The target is the bacterial UPF0102 protein H0W13_05060: MSLDHKLFGRQAESAAEQYLRGQGYRIRDRNVRSMYGELDLIVERDGVLVFVEVKARRTDAYGGAPYAVDIRKQARIIRLAAQYLAQHRMQNQTCRFDVLLCAGQSADPGAIQHIENAFDVPGGQLQW

The starting design is an 84-residue minibinder: MSGFKLTAPVKNPADGQRAYMAMVVHQQASETDDPEERDSLLSTVVGLLSVILANGGKEVYEQVYREAMKTEMFREHMERLRRQ

Backbone model:
């Protein structure tokens, strides 16, 4: 990963944090790493623990930017979330998986698209 | 796990989500070649099921558990846990 991509990733995560705080979330953890991957942001509001994947928005086009996290990455994130819940003894915590699409460094609502329950299947199928 | 549909009554919506999570992780375990990684994934499935049961979701728990027990890898994992 080039230096420019690393800076963009950190800047996007910082913007996501600022946005989420402005929406009333408390930041619980960030960049939780293990040998199996990374959880970008873990936040809480109203008794719900939210695992947030931060993605770059490549254009300002609405509805055209794919926000879907592929099935294998979803499984990895779910695994990491379950391990986090166990490690922190939050076994009864209600949780949710969200995606934030960030256009660079701006935390303004117009620069961030917040997709709640992004692992739910609106119009698609998770057949299991 | 393709084709599995949760049909048990879901009293706590979060347990429906946990059931879905458990089956996703179970499928990942079936596709994993590394025994240590498979073990970790299967332990995660057990952890999710334990939370469902602790929340009083017995019907959801039983449906997901029965589905997971269809694979030899999960049966073997549960047998190892019984011995420990």
């Amino acid at each position: 990963m080039s230096l420019d991509h690393k800076l963009f990733g950190r800047q996007a995560e910082s913007a996501a944090e600022q946005y989420l705080r402005g929406q009333g979330y408390r930041i619980r953890d960030r960049n939780v790493r293990s040998m199996y991957g990374e959880l970008d942001l873990i936040v809480e509001r109203d008794g719900v623990l939210v695992f947030v994947e931060v993605k770059a928005r490549r254009t300002d086009a609405y509805g055209g930017a794919p926000y879907a996290v592929d099935i294998r990455k979803q499984a990895r994130i779910i695994r990491l979330a379950a391990q986090y819940l166990a490690q922190h003894r939050m076994q009864n915590q209600t949780c949710r998986f969200d995606v934030l699409l960030c256009a660079g460094q701006s935390a303004d609502p117009g620069a961030i698209q917040h997709i709640e329950n992004a692992f739910d299947v609106p119009g698609g199928q998770l057949q299991w | 796990m393709s084709g599995f549909k949760l049909t048990a009554p879901v009293k706590n919506p979060a347990d429906g989500q946990r059931a879905y999570m458990a089956m996703v992780v179970h499928q990942q375990a079936s596709e994993t070649d590394d025994p240590e990684e498979r073990d970790s994934l299967l332990s995660t499935v057990v952890g999710l099921l334990s939370v469902i049961l602790a929340n009083g979701g017995k019907e959801v728990y039983e449906q997901v558990y029965r589905e997971a027990m269809k694979t030899e890898m999960f049966r073997e994992h549960m047998e190892r846990l019984r011995r420990q």

The site on the target comprises a helical face from A75 to A86, the loop and strand that follow through F97, and loop residues Y36 and V121 to W128. The starting binder cannot be placed on the target with confidence. Every structure here, and every verdict on binding, is computed rather than measured. Each variant mutates the best binder so far, the incumbent, and replaces it only if predicted to bind better.

Q: Suppose we are deciding whether to order V24->E. Does it bind better or worse than the incumbent?

A: Worse; predicted binding drops. An acid replaces a small hydrophobic side chain in the binder's first helix. Neither version docks reliably, so no contact explains the loss.

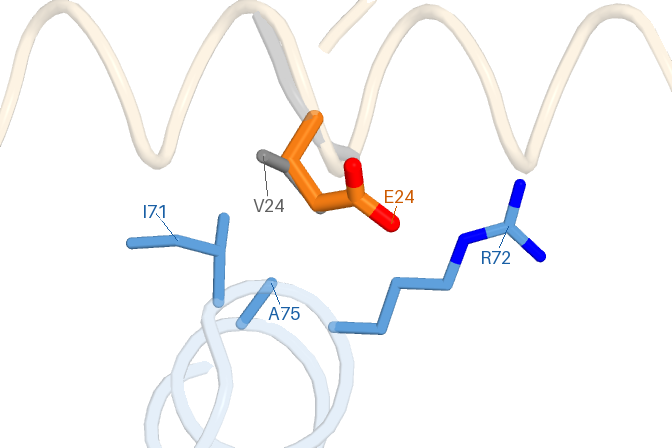
V24->E near target I71, R72 and A75, with the old binder overlaid on the new pose, the old side chain gray, the new one orange and target residues blue. Dashes in these pictures mark polar contacts in a single prediction; the description keeps to bonds found in a majority of the models.

Q: How does L48->K look for binding?

A: Poor; modelled binding deteriorates. A leucine in the binder's second helix gives way to a flexible, positively charged lysine, and the placement stays uncertain.

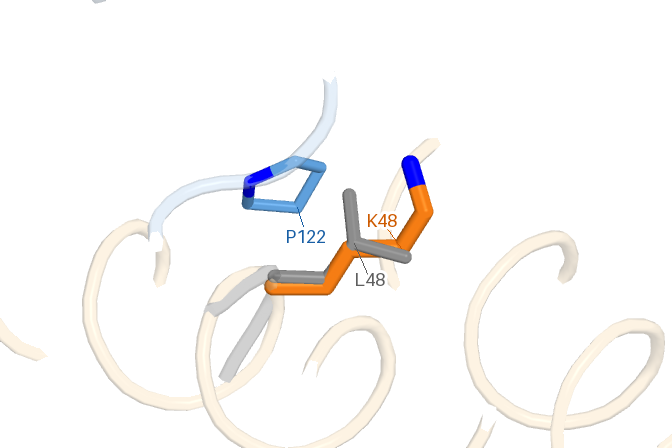
L48->K near target P122, with the old binder overlaid on the new pose.

Q: Does S40->T/L48->R push affinity up or down?

A: Down, by prediction. The second helix gains a methyl branch at 40 and a positive charge at 48. No dependable pose emerges, and the two effects cannot be separated.

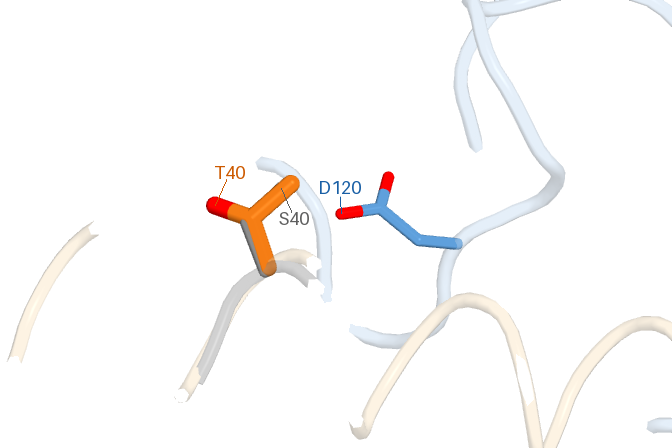
S40->T near target D120, with the old binder overlaid on the new pose.

Q: Is the E37->R variant a stronger or weaker binder than the incumbent?

A: Weaker, as computed. The mutation reverses a charge on the second helix, but there is no trustworthy interface in which to find a cause.

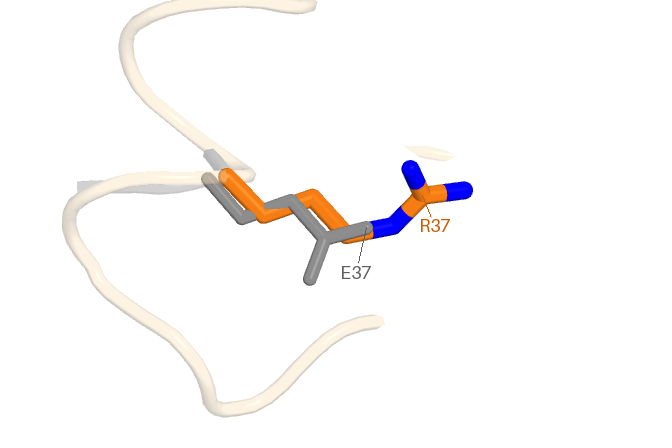
E37->R in overlay, with no target residue close enough to draw.

Q: Is Q17->R a gain-of-affinity mutation?

A: No, it reduces predicted affinity. A neutral amide on the first helix becomes a longer, positive side chain, and its partners remain unknown.

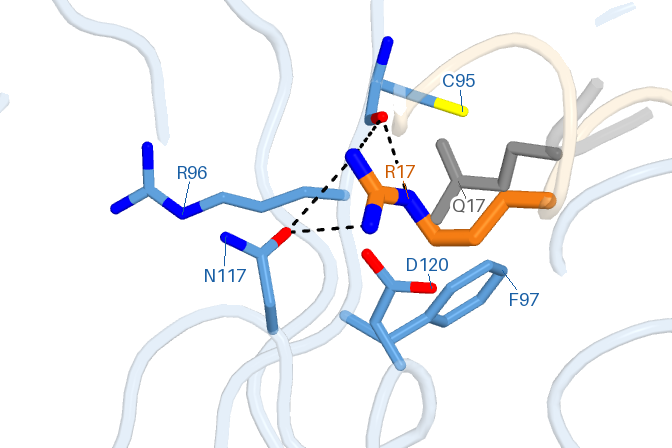
Q17->R near target C95, R96, F97, N117 and D120.

Q: What does E31->L/E37->K do to binding?

A: It is expected to weaken binding. The first helix trades an acid for a hydrophobic group, and the second trades an acid for a base. With the docking unresolved, neither can be singled out.

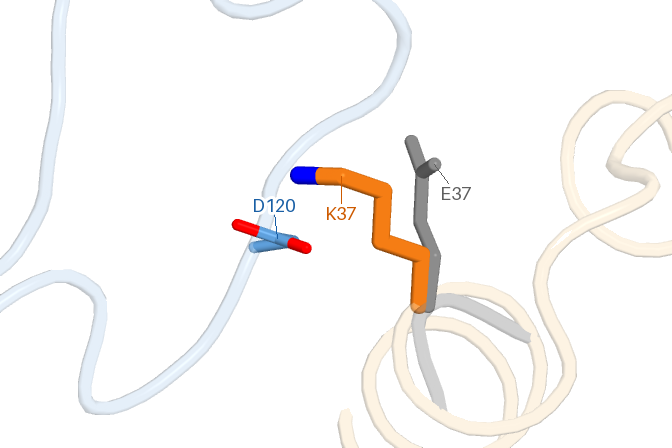
E37->K near target D120, with the old binder overlaid on the new pose.

Q: Would V25->T/L48->I bind better or worse than the incumbent?

A: Worse, the prediction says. Both mutations roughly preserve size, adding a hydroxyl at 25 and moving a branch at 48. Again there are no reliable contacts to interpret.

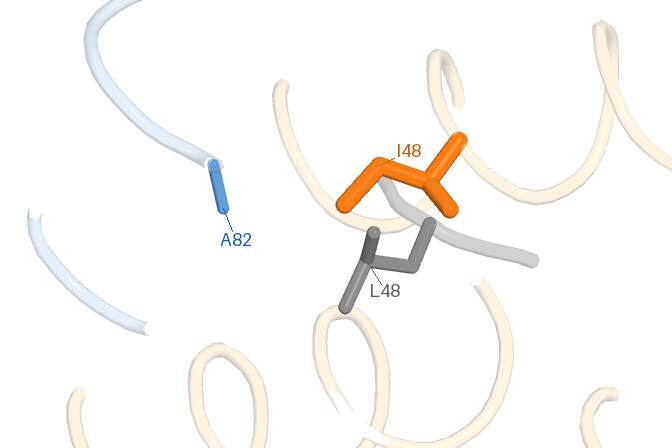
L48->I beside target A82.

Q: How does M21->L look?

A: Poor; computed binding falls. A flexible methionine on the first helix becomes a branched leucine, and the binder still finds no clear position. The starting design remains the incumbent.

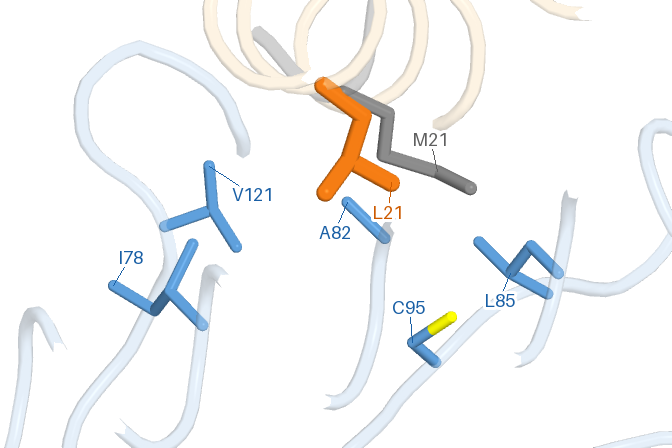
M21->L in overlay among target I78, A82, L85, C95 and V121.

Q: Which way does S40->E move affinity?

A: Up, in the prediction, and the binder now docks with confidence. On the second helix, E40 lies against target Y36 and hydrogen-bonds to it. Glutamate reaches farther than serine, which may let it anchor this part of the helix. This variant becomes the incumbent.

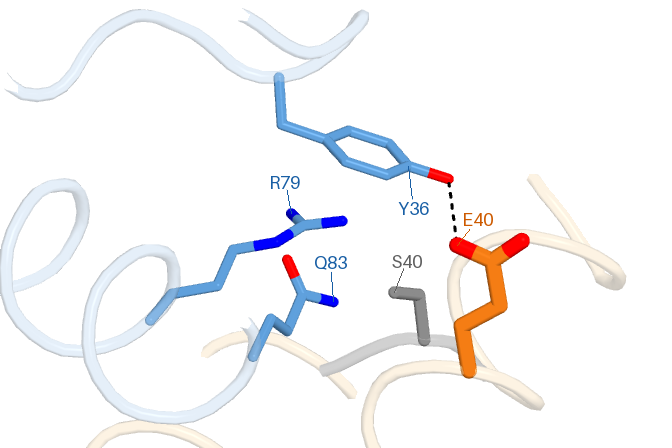
S40->E with target Y36, R79 and Q83.

Q: Is E37->A stronger or weaker than the incumbent?

A: Much weaker, as modelled. Binder E37 rests against target Y36 and R79 and forms a salt bridge with the arginine. Alanine has neither the reach nor the charge, which plausibly explains why the defined pose disappears.

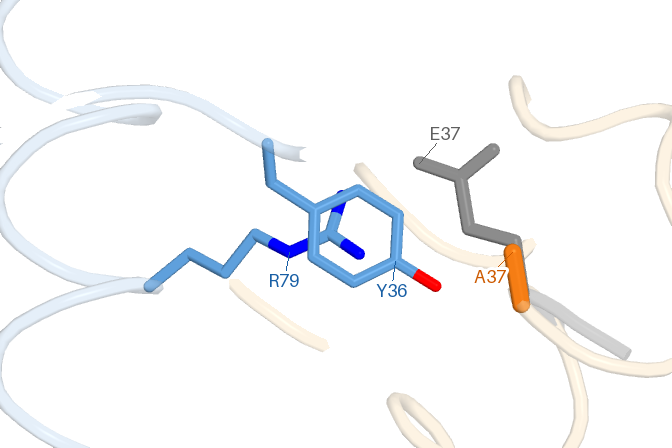
E37->A overlaid on the earlier pose, beside target Y36 and R79.

Q: Does V25->E gain affinity?

A: No, predicted affinity falls sharply. Binder V25 touches target R79, whereas the variant cannot be reliably placed. An acid near arginine sounds attractive, but this spot may be too confined for a longer, charged group.

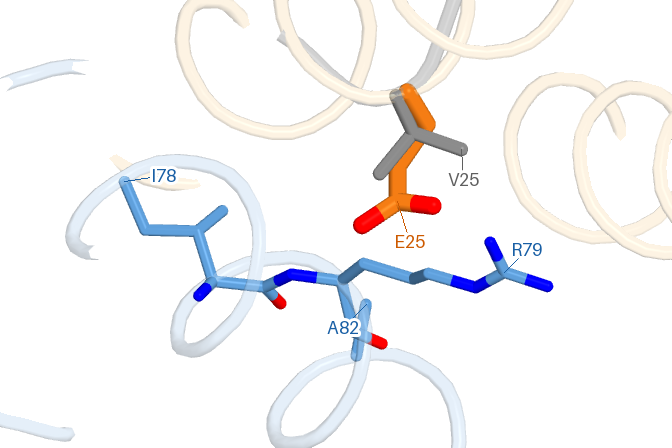
V25->E overlaid on the earlier pose, near target I78, R79 and A82.

Q: What does Q17->D do to binding?

A: It greatly weakens modelled binding. Binder Q17 contacts target C95 and hydrogen-bonds to its backbone, and with aspartate the docking becomes uncertain. Being shorter and lacking an amide's donor hydrogens, aspartate probably cannot reproduce that bond.

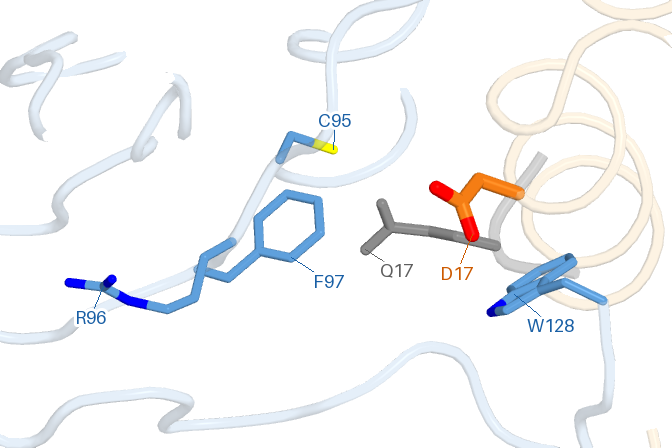
Q17->D with target C95, R96, F97 and W128.

Q: If we order E37->W/L41->Y, should we expect better or worse binding?

A: Far worse, by prediction. Binder E37 and L41 both lie against target R79, and with bulky aromatics in their place no convincing pose remains. Losing the E37 salt bridge would fit the alanine result, though either mutation could contribute.

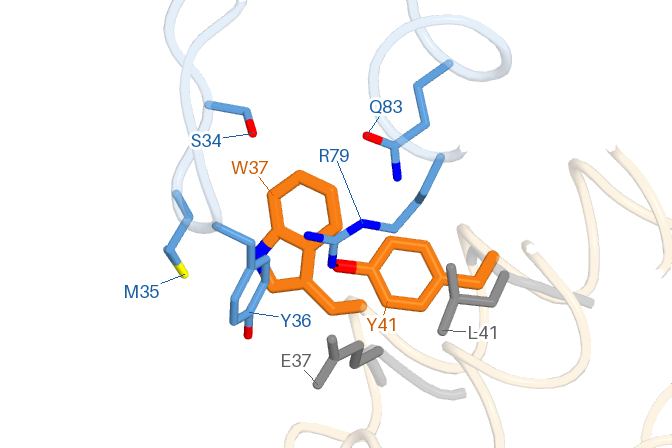
E37->W/L41->Y near target S34, M35, Y36, R79 and Q83.

Q: How does L41->E look for binding?

A: Very promising; predicted binding improves greatly. Leucine only leans on target R79, while glutamate keeps that contact and adds a salt bridge, apparently a better match for the arginine's charged tip.

The pose also shifts. Binder A14 and Q17 now touch target T94, and Q17 gains a hydrogen bond to the backbone of target V121. Meanwhile binder R18 loses its bond to the backbone of target N92, and binder Y20 and V24 leave target I78 and A75, respectively. The gain may therefore reflect both the salt bridge and the new seating. The incumbent now carries E40 and E41.

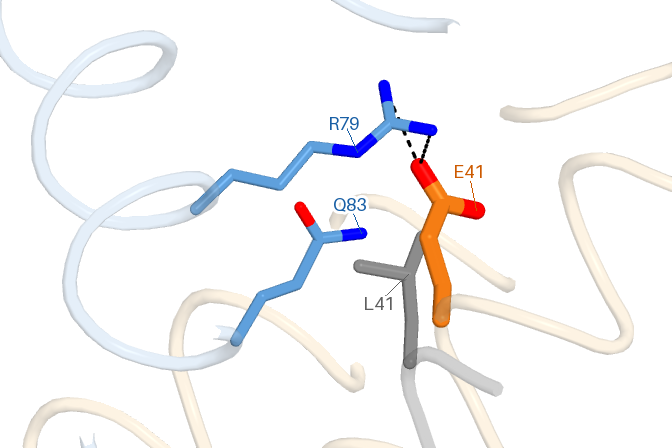
L41->E with target R79 and Q83.

Q: Does R18->K/V25->L send affinity up or down?

A: Far down, as computed. Binder R18 lies on target L85 and hydrogen-bonds to the backbone of M90 and Q93; lysine instead contacts target Q91 and bonds to its backbone. Binder L25 keeps target R79 and adds A75 and I78. Elsewhere, binder A14 and M21 lose target T94 and L85, respectively, and binder Q28 loses its bond to the backbone of target A75. This variant alone cannot apportion the damage.

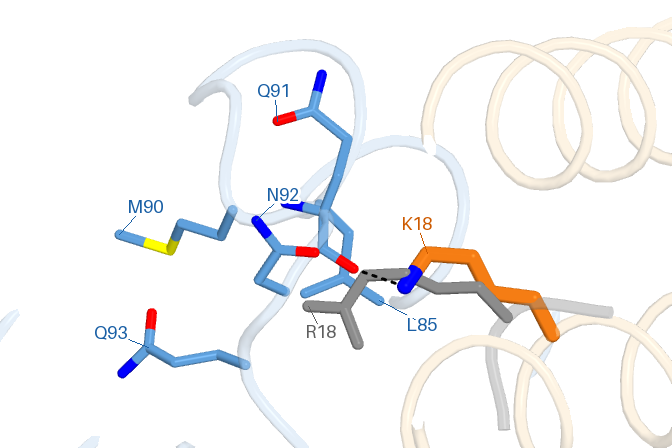
R18->K with target L85 and M90 through Q93.

Q: Is V25->L by itself stronger or weaker than the incumbent?

A: Much weaker in the prediction, even with binder R18 intact. Leucine touches target I78 as well as R79, but the pose moves. Binder Y20 and M21 pick up target L126 and F97, while binder A14 and Q17 leave target T94, and Q17 loses its bond to the backbone of target C95. As with glutamate at 25, the extra length may disturb the first helix's fit.

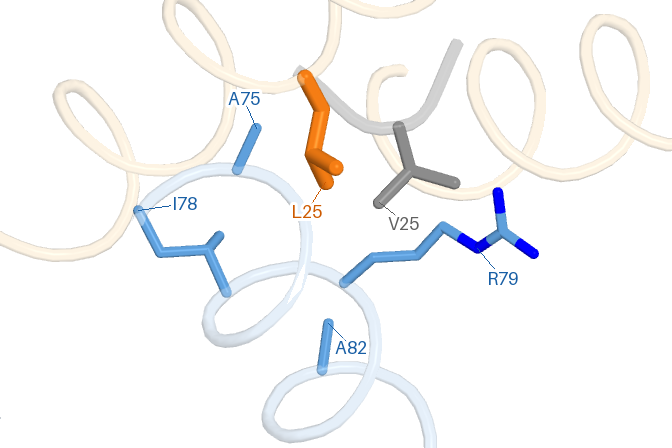
V25->L among target A75, I78, R79 and A82.

Q: Is Q17->Y a gain-of-affinity mutation?

A: No, it severely reduces computed affinity. Binder Q17 nestles among target T94, C95, V121 and G123, bonding to the backbone of C95 and V121. With tyrosine, the placement is no longer dependable. A large ring seems no better able to imitate that amide than aspartate is.

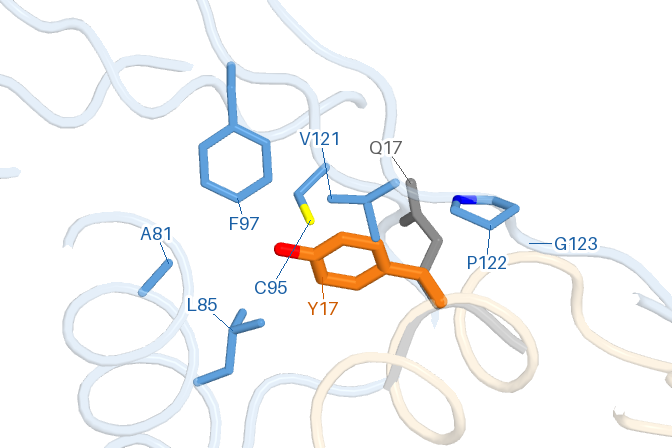
Q17->Y overlaid on the earlier pose, near target residues including C95, F97, V121 and G123.

Q: What does K5->T/V51->L do to binding?

A: It strengthens predicted binding. In the binder's opening loop, T5 touches target Q127 just as lysine does. On the second helix, L51 keeps valine's contacts with target R89 and Q91 and also reaches L85. Binder P13 and R18 gain target T94 and Q91, while binder A14 and L48 lose target T94 and A86. Added hydrophobic contact with L85 is a plausible benefit, but neither mutation is tested alone. Both are kept.

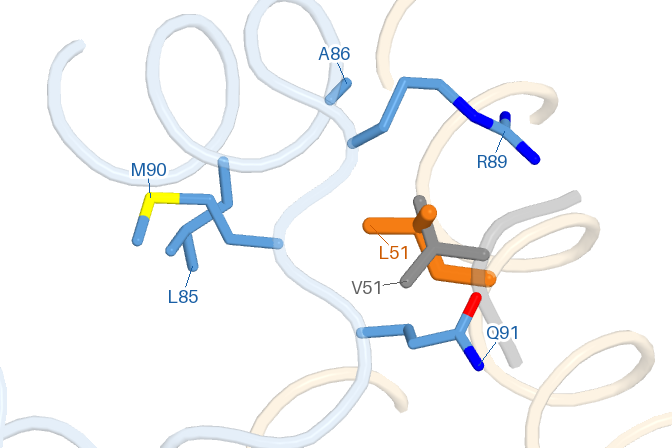
V51->L with target L85, A86, R89, M90 and Q91.

The best design overall, predicted to bind far better than the start, carries K5->T/S40->E/L41->E/V51->L: MSGFTLTAPVKNPADGQRAYMAMVVHQQASETDDPEERDEELSTVVGLLSLILANGGKEVYEQVYREAMKTEMFREHMERLRRQ

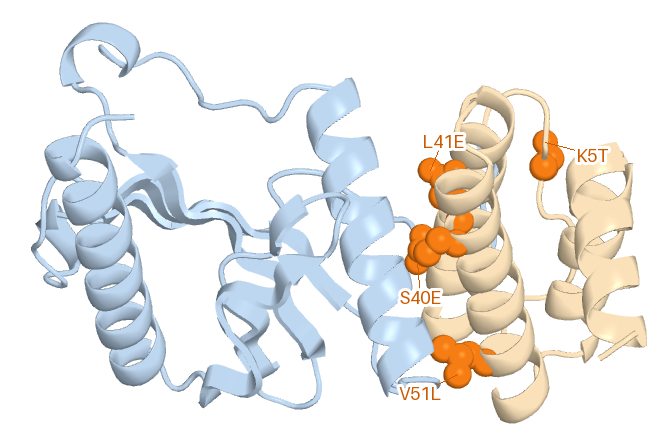
The final complex, with the target pale blue, the binder pale orange and side chains that differ from the start as orange spheres.

So what does this target want? The predictions favor glutamates at binder positions 37, 40 and 41. E37 and E41 form salt bridges with target R79, while E40 rests on target Y36 and, in the final complex, hydrogen-bonds to target Q83. They also favor polar side chains that reach the target's backbone: glutamine at 17 for target C95 and V121 and, less firmly established, arginine at 18 for target M90 and Q93.

Hydrophobic contact fills out the modelled interface. Binder M21 sits among target I78, A81, A82, L85 and V121, with binder V24, L48 and L51 along the same target helix. Binder Y20 meets target V121, P122 and W128, and the backbone of binder F4 and L6 pairs with that of target W128 and L126, though no variant probes those binder positions.

The predictions argue against removing the acid at binder position 37, replacing the glutamine at 17, or lengthening the valine at 25. Nearness to target R79 does not by itself make a good place for an acid, since glutamate is predicted to help greatly at 41 and hurt greatly at 25.